Fitting a minibinder to a Hymenobacter DUF4381 family protein

The surface this binder covers, on a DUF4381 family protein from Hymenobacter, is built from helices and neighbouring loops, with aromatic and aliphatic side chains among several acidic ones. The 74-residue minibinder meets it mainly through its first and fourth helices.

Target sequence: MIPGLGLLLALVSRRQRNQAAENQLRRELLAHQRRELLHAQIPDLATARHAFGIHFDSLHQLLVHHDPAGLGPDAAASPLYPELARTLLYQLPKAATPEQRLGLLQQEIYLWFGRDVRPLEPDHALTQAFEAWQQSEYGQANQVAWS

Starting binder: MSKARYFKLIIRYIRGLPRRKRRILLRKVKQFAKRDKNGNGNPDDLEDVIELIKRFLKGPTKDLVIFLLKRFAQ

The two are predicted to dock like this:
């Protein structure tokens, strides 16, 4: 073994891993701060369920069914998907286009699960279901309620 | 979901805490997980970690981490 070359390659690899780890910590800190800010400003879960009714229930069921976090059997019991529905319903009317509303869904998924989940591309089952939900009476009534 | 996946998600949310809180909570959760894996855990250990989570986390993030920790401990 040539210790000088092997050591140099190991040091370069360690520096790259350290920089990646620092970037991940910074992203997680920013995500935490954003979650705290958004959730402090949005009405609580009980208020959201009451205000949105079946629009909340339909969006919540859509999220549980597709389970983008990969919680498996725990998806229905988890507090995660009611909270995603809560934050989405208060943000969706502020987005002008269906594409911007899909972008909000993607942002919330990344905020809670990170970027190791599959992006919401047009062929993604959740993408297609969410777009169909937006066109349904359940998604359309939400848009009217906030306009 | 496996215990390893629950633990990975819990650690992810702890990493997002400010440095002091992150260091303290990460240590406590790792100690709990080690004792639980070795069969040395008890219900008071879980409740101690939950109380620390309630102190350092708020709102939906707190509720989610407690949920994941309880599933991890089962």
């Amino acid at each position: 073994m040539i210790p000088g070359l092997g050591l140099l390659l190991a040091l370069v690899s360690r520096r790259q891993r350290n920089q990646a780890a620092e970037n991940q910590l910074r992203r997680e800190l920013l995500a935490h701060q954003r979650r705290e800010l958004l959730h402090a400003q949005i009405p609580d879960l009980a208020t959201a369920r009451h205000a949105f009714g079946i629009h909340f229930d339909s969006l919540h069921q859509l999220l549980v069914h597709h389970d983008p976090a990969g919680l498996g059997p725990d998806a229905a019991a988890s507090p995660l998907y009611p909270e995603l529905a809560r934050t989405l319903l208060y943000q969706l009317p502020k987005a002008a286009t269906p594409e911007q509303r899909l972008g909000l869904l993607q942002q919330e998924i990344y905020l809670w699960f990170g970027r190791d989940v599959r992006p919401l591309e047009p062929d993604h089952a959740l993408t297609q279901a969410f777009e169909a939900w937006q066109q349904s009476e359940y998604g359309q009534a939400n848009q009217v309620a906030w306009s | 979901m496996s215990k390893a996946r629950y633990f990975k998600l819990i650690i992810r949310y702890i990493r997002g805490l400010p440095r002091r809180k992150r260091r303290i909570l990460l240590r406590k959760v790792k100690q709990f997980a080690k004792r639980d894996k070795n069969g040395n855990g008890n219900p008071d250990d879980l409740e101690d970690v939950i109380e620390l989570i309630k102190r350092f986390l708020k709102g939906p993030t707190k509720d989610l981490v407690i949920f994941l920790l309880k599933r991890f401990a089962q």

All structures and outcomes here are computed predictions, not measurements. Each trial edits the running best and is compared with it.

1. Claim: the variant with R12E and G16F binds about as well as the running best. True or false? Result: false; it is predicted to bind worse, and both substitutions are dropped. In the binder's first helix, Arg12 forms a salt bridge with target Glu28 and lies against Phe113 and Gly114, while Gly16 only grazes the target. Charge repulsion or crowding could be responsible, but the variant has no reliable pose and the effects cannot be separated.

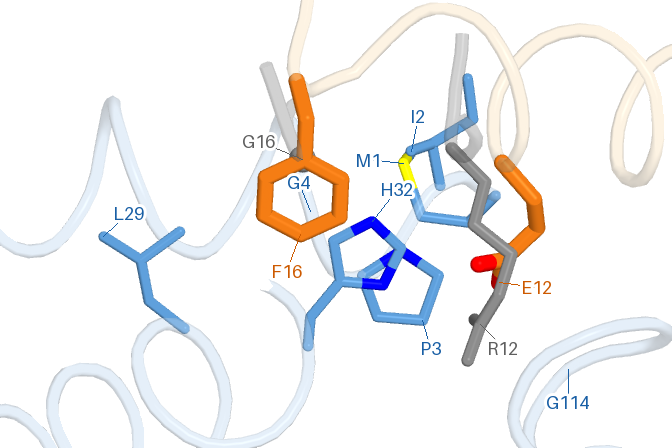
R12E and G16F near target Leu29, His32 and Gly114, with old side chains gray, new ones orange and target residues blue. Dashes in these pictures mark polar contacts in a single prediction; a bond that most other predictions lack is treated as absent in the text.

2. Up, down, or flat: binding after K8R? Result: flat in the prediction, so Lys8 stays. Either positive side chain on the binder's first helix only brushes target Asp116. A hydrogen bond appears elsewhere, from binder Thr61 to target Glu36, without evident benefit.

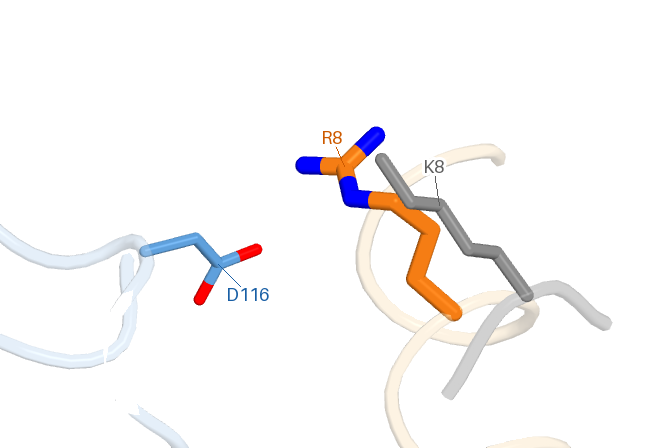
K8R beside target Asp116.

3. Does D63Q weaken or strengthen the binder's grip? Result: neither; the predicted grip is essentially unchanged, and Asp63 stays. Both side chains make only glancing contact with target Pro79 from the binder's fourth helix, so the charge here seems to matter little.

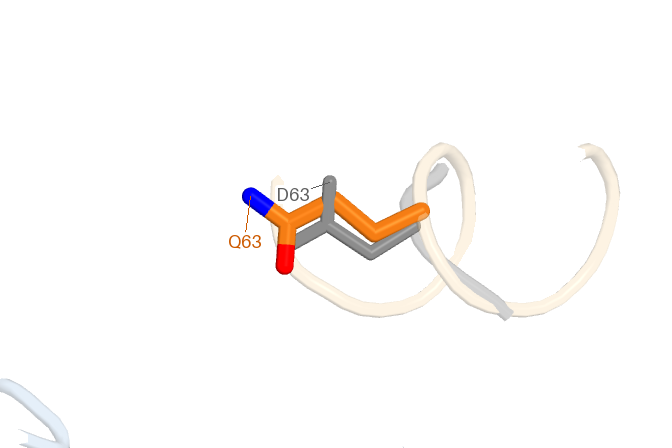
D63Q, with no target residue close enough to be drawn.

4. Quick sanity check on R12Y: gain, loss, or wash? Result: a large predicted gain, making this the running best. Binder Tyr12 keeps arginine's packing against target Glu28, Phe113 and Gly114 and adds Leu111. It also hydrogen-bonds to target Arg35 and the backbone of Tyr110 and Leu111. The salt bridge to Glu28 passes to binder Arg15. The site appears to suit a ring that can both pack and hydrogen-bond.

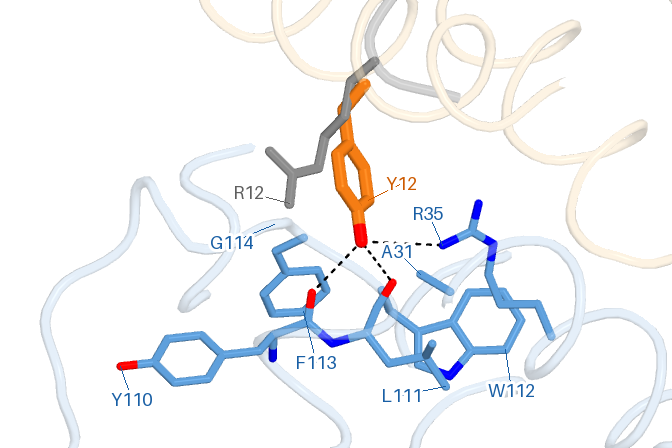
R12Y among target Arg35, Tyr110, Leu111, Phe113 and Gly114.

5. Following R5D, how does the binder compare with the running best? Result: it is predicted to bind far worse, so Arg5 stays. This first-helix arginine rests against target Gly70, and with aspartate no dependable pose emerges. A short, negative side chain may sit poorly near the loop bearing target Asp74, though the lost contact alone hardly explains so large a drop.

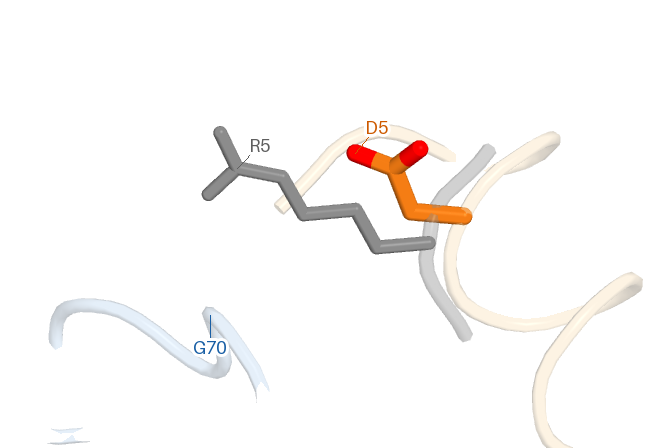
R5D near target Gly70, with the variant laid onto the earlier design's pose.

6. Does the Y12W variant hold the target more tightly? Result: yes, according to the prediction, and it becomes the running best. Binder Trp12 gives up tyrosine's hydrogen bonds to target Arg35 and Tyr110 but keeps the one to the Leu111 backbone. It now packs against His32 and Tyr110 and makes a backbone hydrogen bond with His32. The broader ring probably fills the site better, even though binder Arg15 and Pro60 lose some packing.

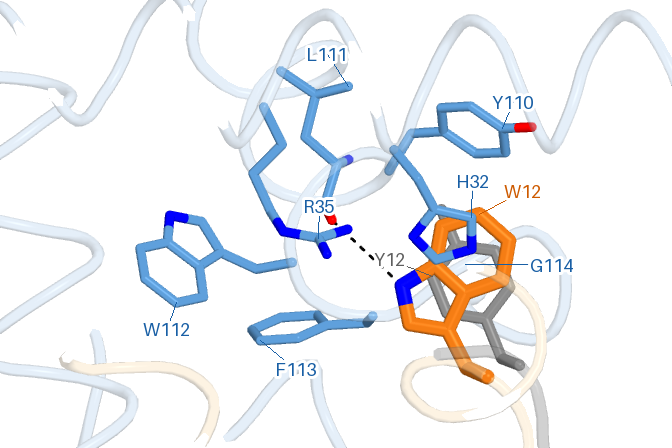
Y12W among target His32, Arg35, Tyr110, Leu111 and Phe113.

7. Claim: the Y13K variant and the running best bind about equally. True or false? Result: false; predicted binding is far worse, and Tyr13 is kept. On the binder's first helix, Tyr13 lies against target Arg35 and Trp112 and hydrogen-bonds to the Trp112 backbone. Lysine still touches Trp112 and gains a salt bridge with Glu36, but loses the rest, while binder Trp12 slips off target Glu28. The charge pair is apparently a poor trade for the ring and its hydroxyl.

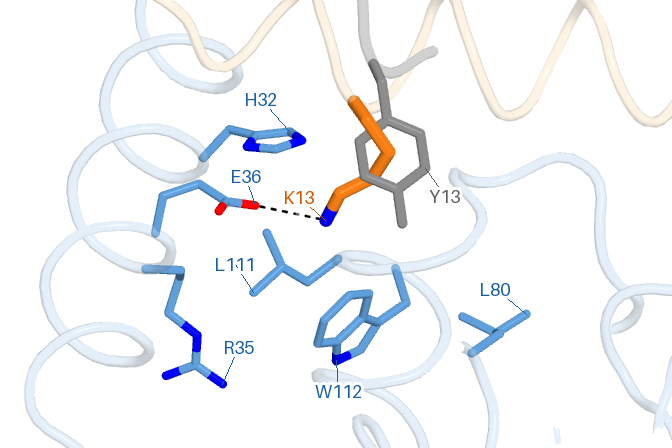
Y13K near target Arg35, Glu36 and Trp112.

8. Up, down, or flat: binding after W12N? Result: sharply down in the prediction, so Trp12 stays. The variant has no trustworthy pose. Asparagine can hydrogen-bond, but is probably too small to replace a ring spanning target Glu28, His32, Tyr110 and Phe113.

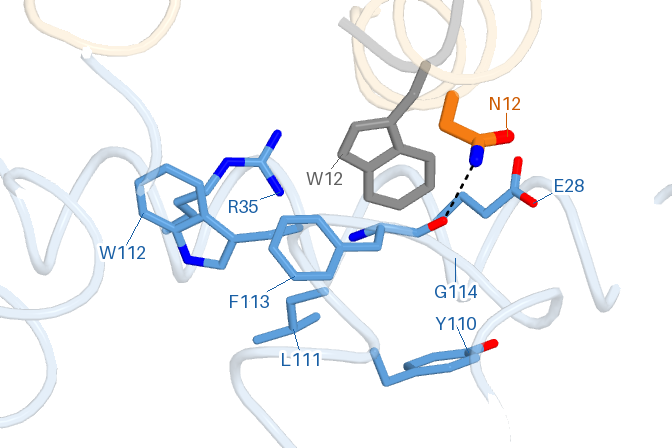
W12N near target Glu28, Tyr110, Leu111 and Phe113.

9. Would P60N weaken or strengthen the grip? Result: it weakens the predicted grip and is discarded. Binder Pro60, in the fourth helix, sits against target Glu83. Asparagine keeps that contact and adds a hydrogen bond, but binder Phe67 loses its packing on target Asp74. Proline's compact, rigid ring may help position the helix.

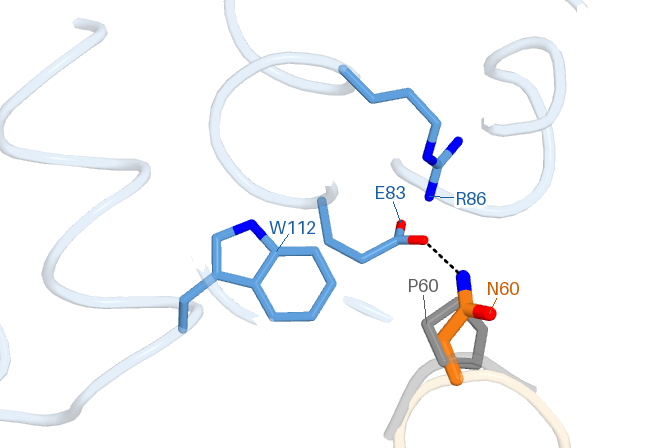
P60N beside target Glu83, Arg86 and Trp112.

10. A quick check on Y6L: gain, loss, or wash? Result: a predicted loss, so Tyr6 remains. This first-helix tyrosine packs against target Leu71 and Asp74, hydrogen-bonding to the backbone of the former and to the latter. Leucine makes no lasting contact, and binder Arg5 loses its hydrogen bond to the backbone of target Ala69. Tyrosine's reach and hydroxyl both seem useful along this loop.

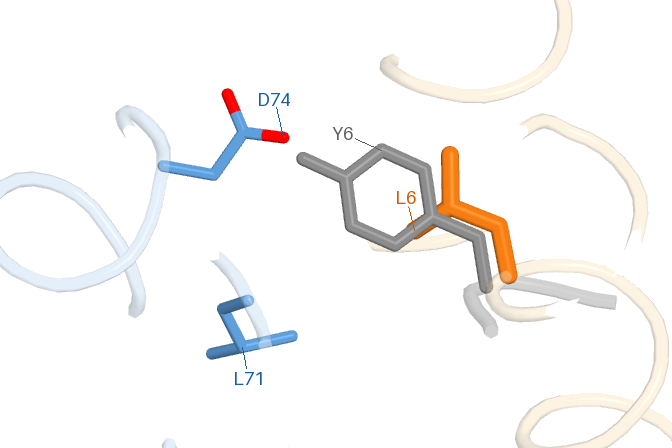
Y6L beside target Leu71 and Asp74.

11. Following Y13A and F67L together, how does the binder compare? Result: it is predicted to bind far worse, and neither is kept. The pair removes the binder's Tyr13 ring from target Arg35 and Trp112, and its fourth-helix Phe67 ring from target Asp74, Ala77, Ser78 and Pro79. No reliable pose remains. Lost aromatic packing is a plausible cause, but neither substitution can be blamed individually.

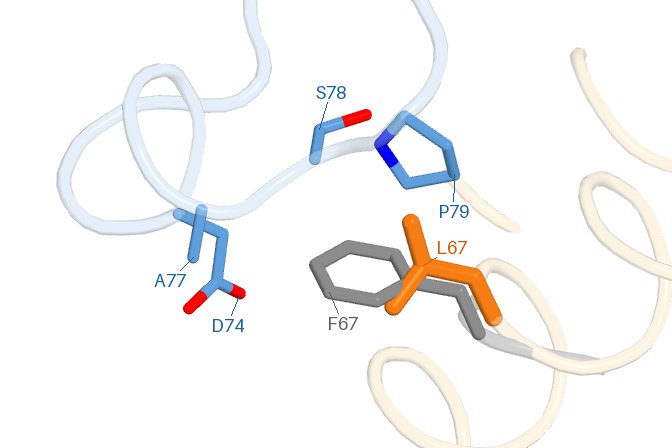
F67L near target Asp74, Ala77, Ser78 and Pro79, with the variant laid onto the earlier design's pose.

12. Does the W12F variant hold on more tightly? Result: no; its predicted grip loosens, and Trp12 stays. Binder Phe12 still meets target His32, Phe113 and Gly114, but loses Glu28, Tyr110 and the hydrogen bond to the Leu111 backbone. Binder Tyr13 also stops packing on target Trp112. Size and a hydrogen-bond donor seem to matter here beyond aromatic character alone.

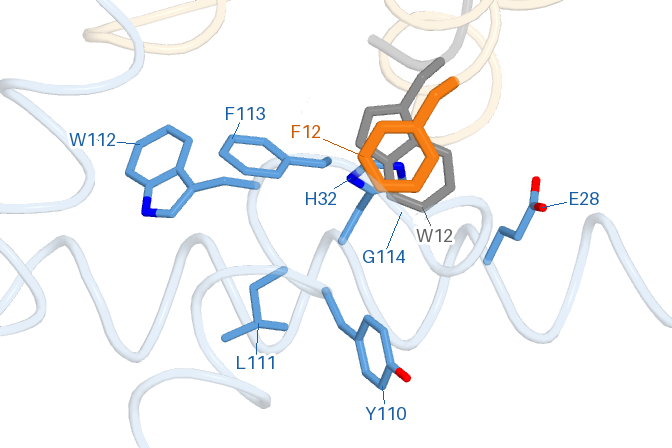
W12F among target Glu28, His32, Tyr110, Leu111 and Phe113.

13. Claim: the variant with F67Y and R71Y binds about as well as the running best. True or false? Result: false; it is predicted to bind far worse, and both are dropped. Binder Phe67 and Arg71 both contact target Asp74 from the fourth helix, the arginine through a salt bridge. The variant yields no dependable pose. Losing that charge pair may hurt, as may the added hydroxyl at position 67.

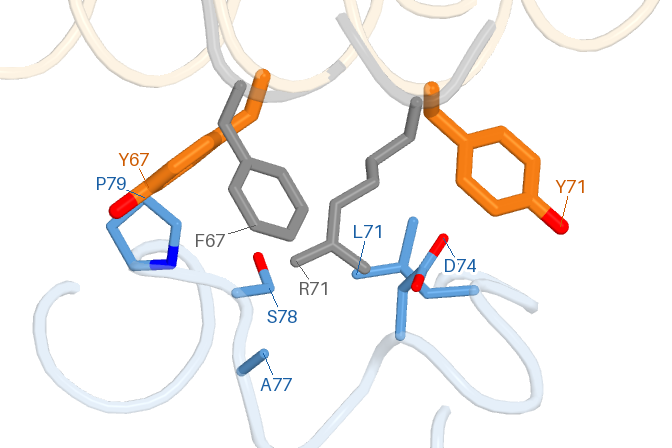
F67Y and R71Y near target Asp74, Ala77 and Pro79, with the variant laid onto the earlier design's pose.

14. Up, down, or flat: binding after S2R and F67W? Result: up in the prediction, and both enter the running best. Binder Ser2, in the first helix, scarcely reaches the target, whereas Arg2 packs on target Pro73 and forms a salt bridge with Asp74. Binder Trp67 covers the same residues as phenylalanine with a larger ring, and binder Tyr6 stops packing on Asp74. Either substitution, or both, could account for the gain.

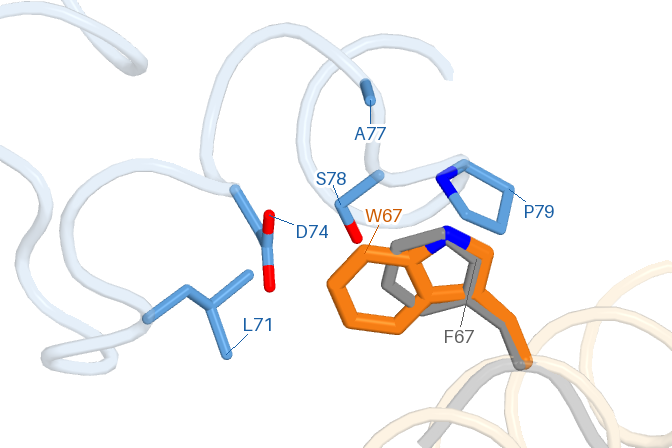
F67W against target Asp74, Ala77, Ser78 and Pro79.

15. Does L64A weaken or strengthen the grip? Result: it strengthens the predicted grip and joins the running best. In the binder's fourth helix, Ala64 retains leucine's contacts with target Leu80 and Trp112 but loses Pro79. Binder Pro60 now reaches target His39 and binder Leu68 reaches target Leu80, although binder Tyr6 loses its hydrogen bond to target Asp74. The smaller side chain may let the helix settle closer.

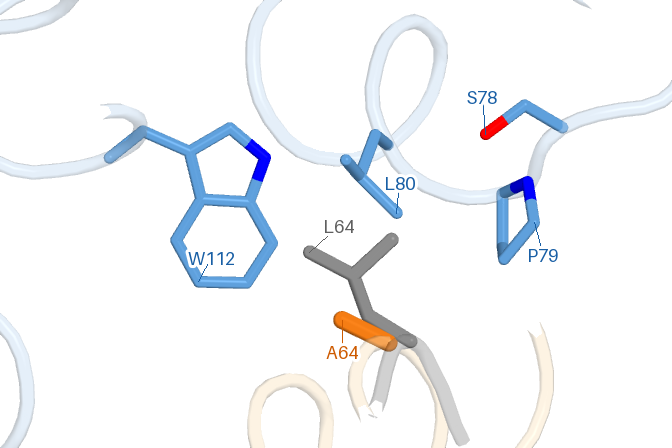
L64A beside target Pro79, Leu80 and Trp112.

16. A quick check on P60Y: gain, loss, or wash? Result: a large predicted loss, so Pro60 stays. Binder Pro60 nestles against target His39 and Glu83, and with tyrosine no credible pose is found. The ring may be too bulky, and, as with asparagine, proline's backbone constraint is gone.

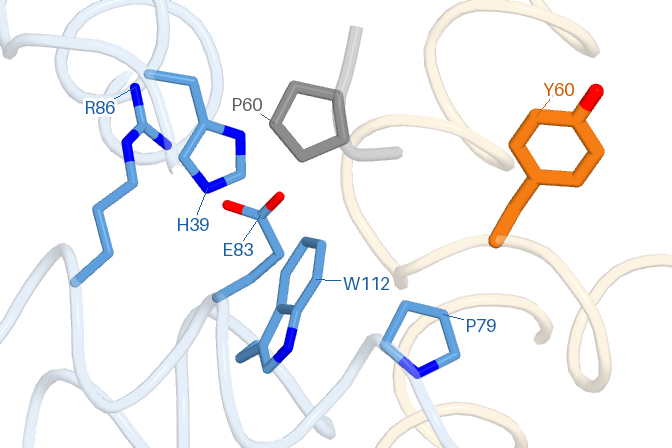
P60Y near target His39, Glu83 and Arg86, with the variant laid onto the earlier design's pose.

The best design overall comes from trial 15 and carries S2R, R12W, L64A and F67W. It has a confidently modelled interface and is predicted to bind far better than the start.

Final binder: MRKARYFKLIIWYIRGLPRRKRRILLRKVKQFAKRDKNGNGNPDDLEDVIELIKRFLKGPTKDAVIWLLKRFAQ

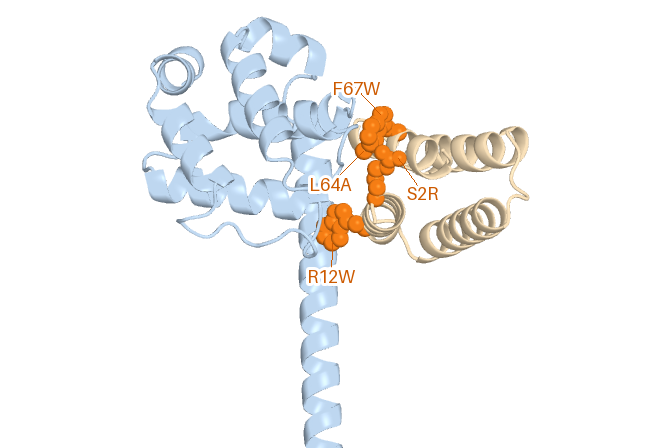
The whole final complex, with the target pale blue, the binder pale orange and side chains that differ from the start as orange spheres.

On the binder's first helix, the predictions favor a large aromatic that donates a hydrogen bond at position 12, ideally tryptophan, between target His32 and the stretch from Tyr110 to Gly114. They also favor Tyr13 against target Arg35 and Trp112, and Tyr6 and Arg5 along the loop around target Leu71.

On the fourth helix, they favor proline at 60, a small side chain at 64 and an aromatic at 67. Binder Arg2 and Arg71 both pair with target Asp74, although neither they nor Trp67 are tested alone.

The predictions argue against aspartate at binder position 5, smaller side chains at 12, trading the tyrosines at 6 and 13 for leucine and lysine respectively, and asparagine or tyrosine at 60. Conservative changes at the peripheral positions 8 and 63 make little predicted difference.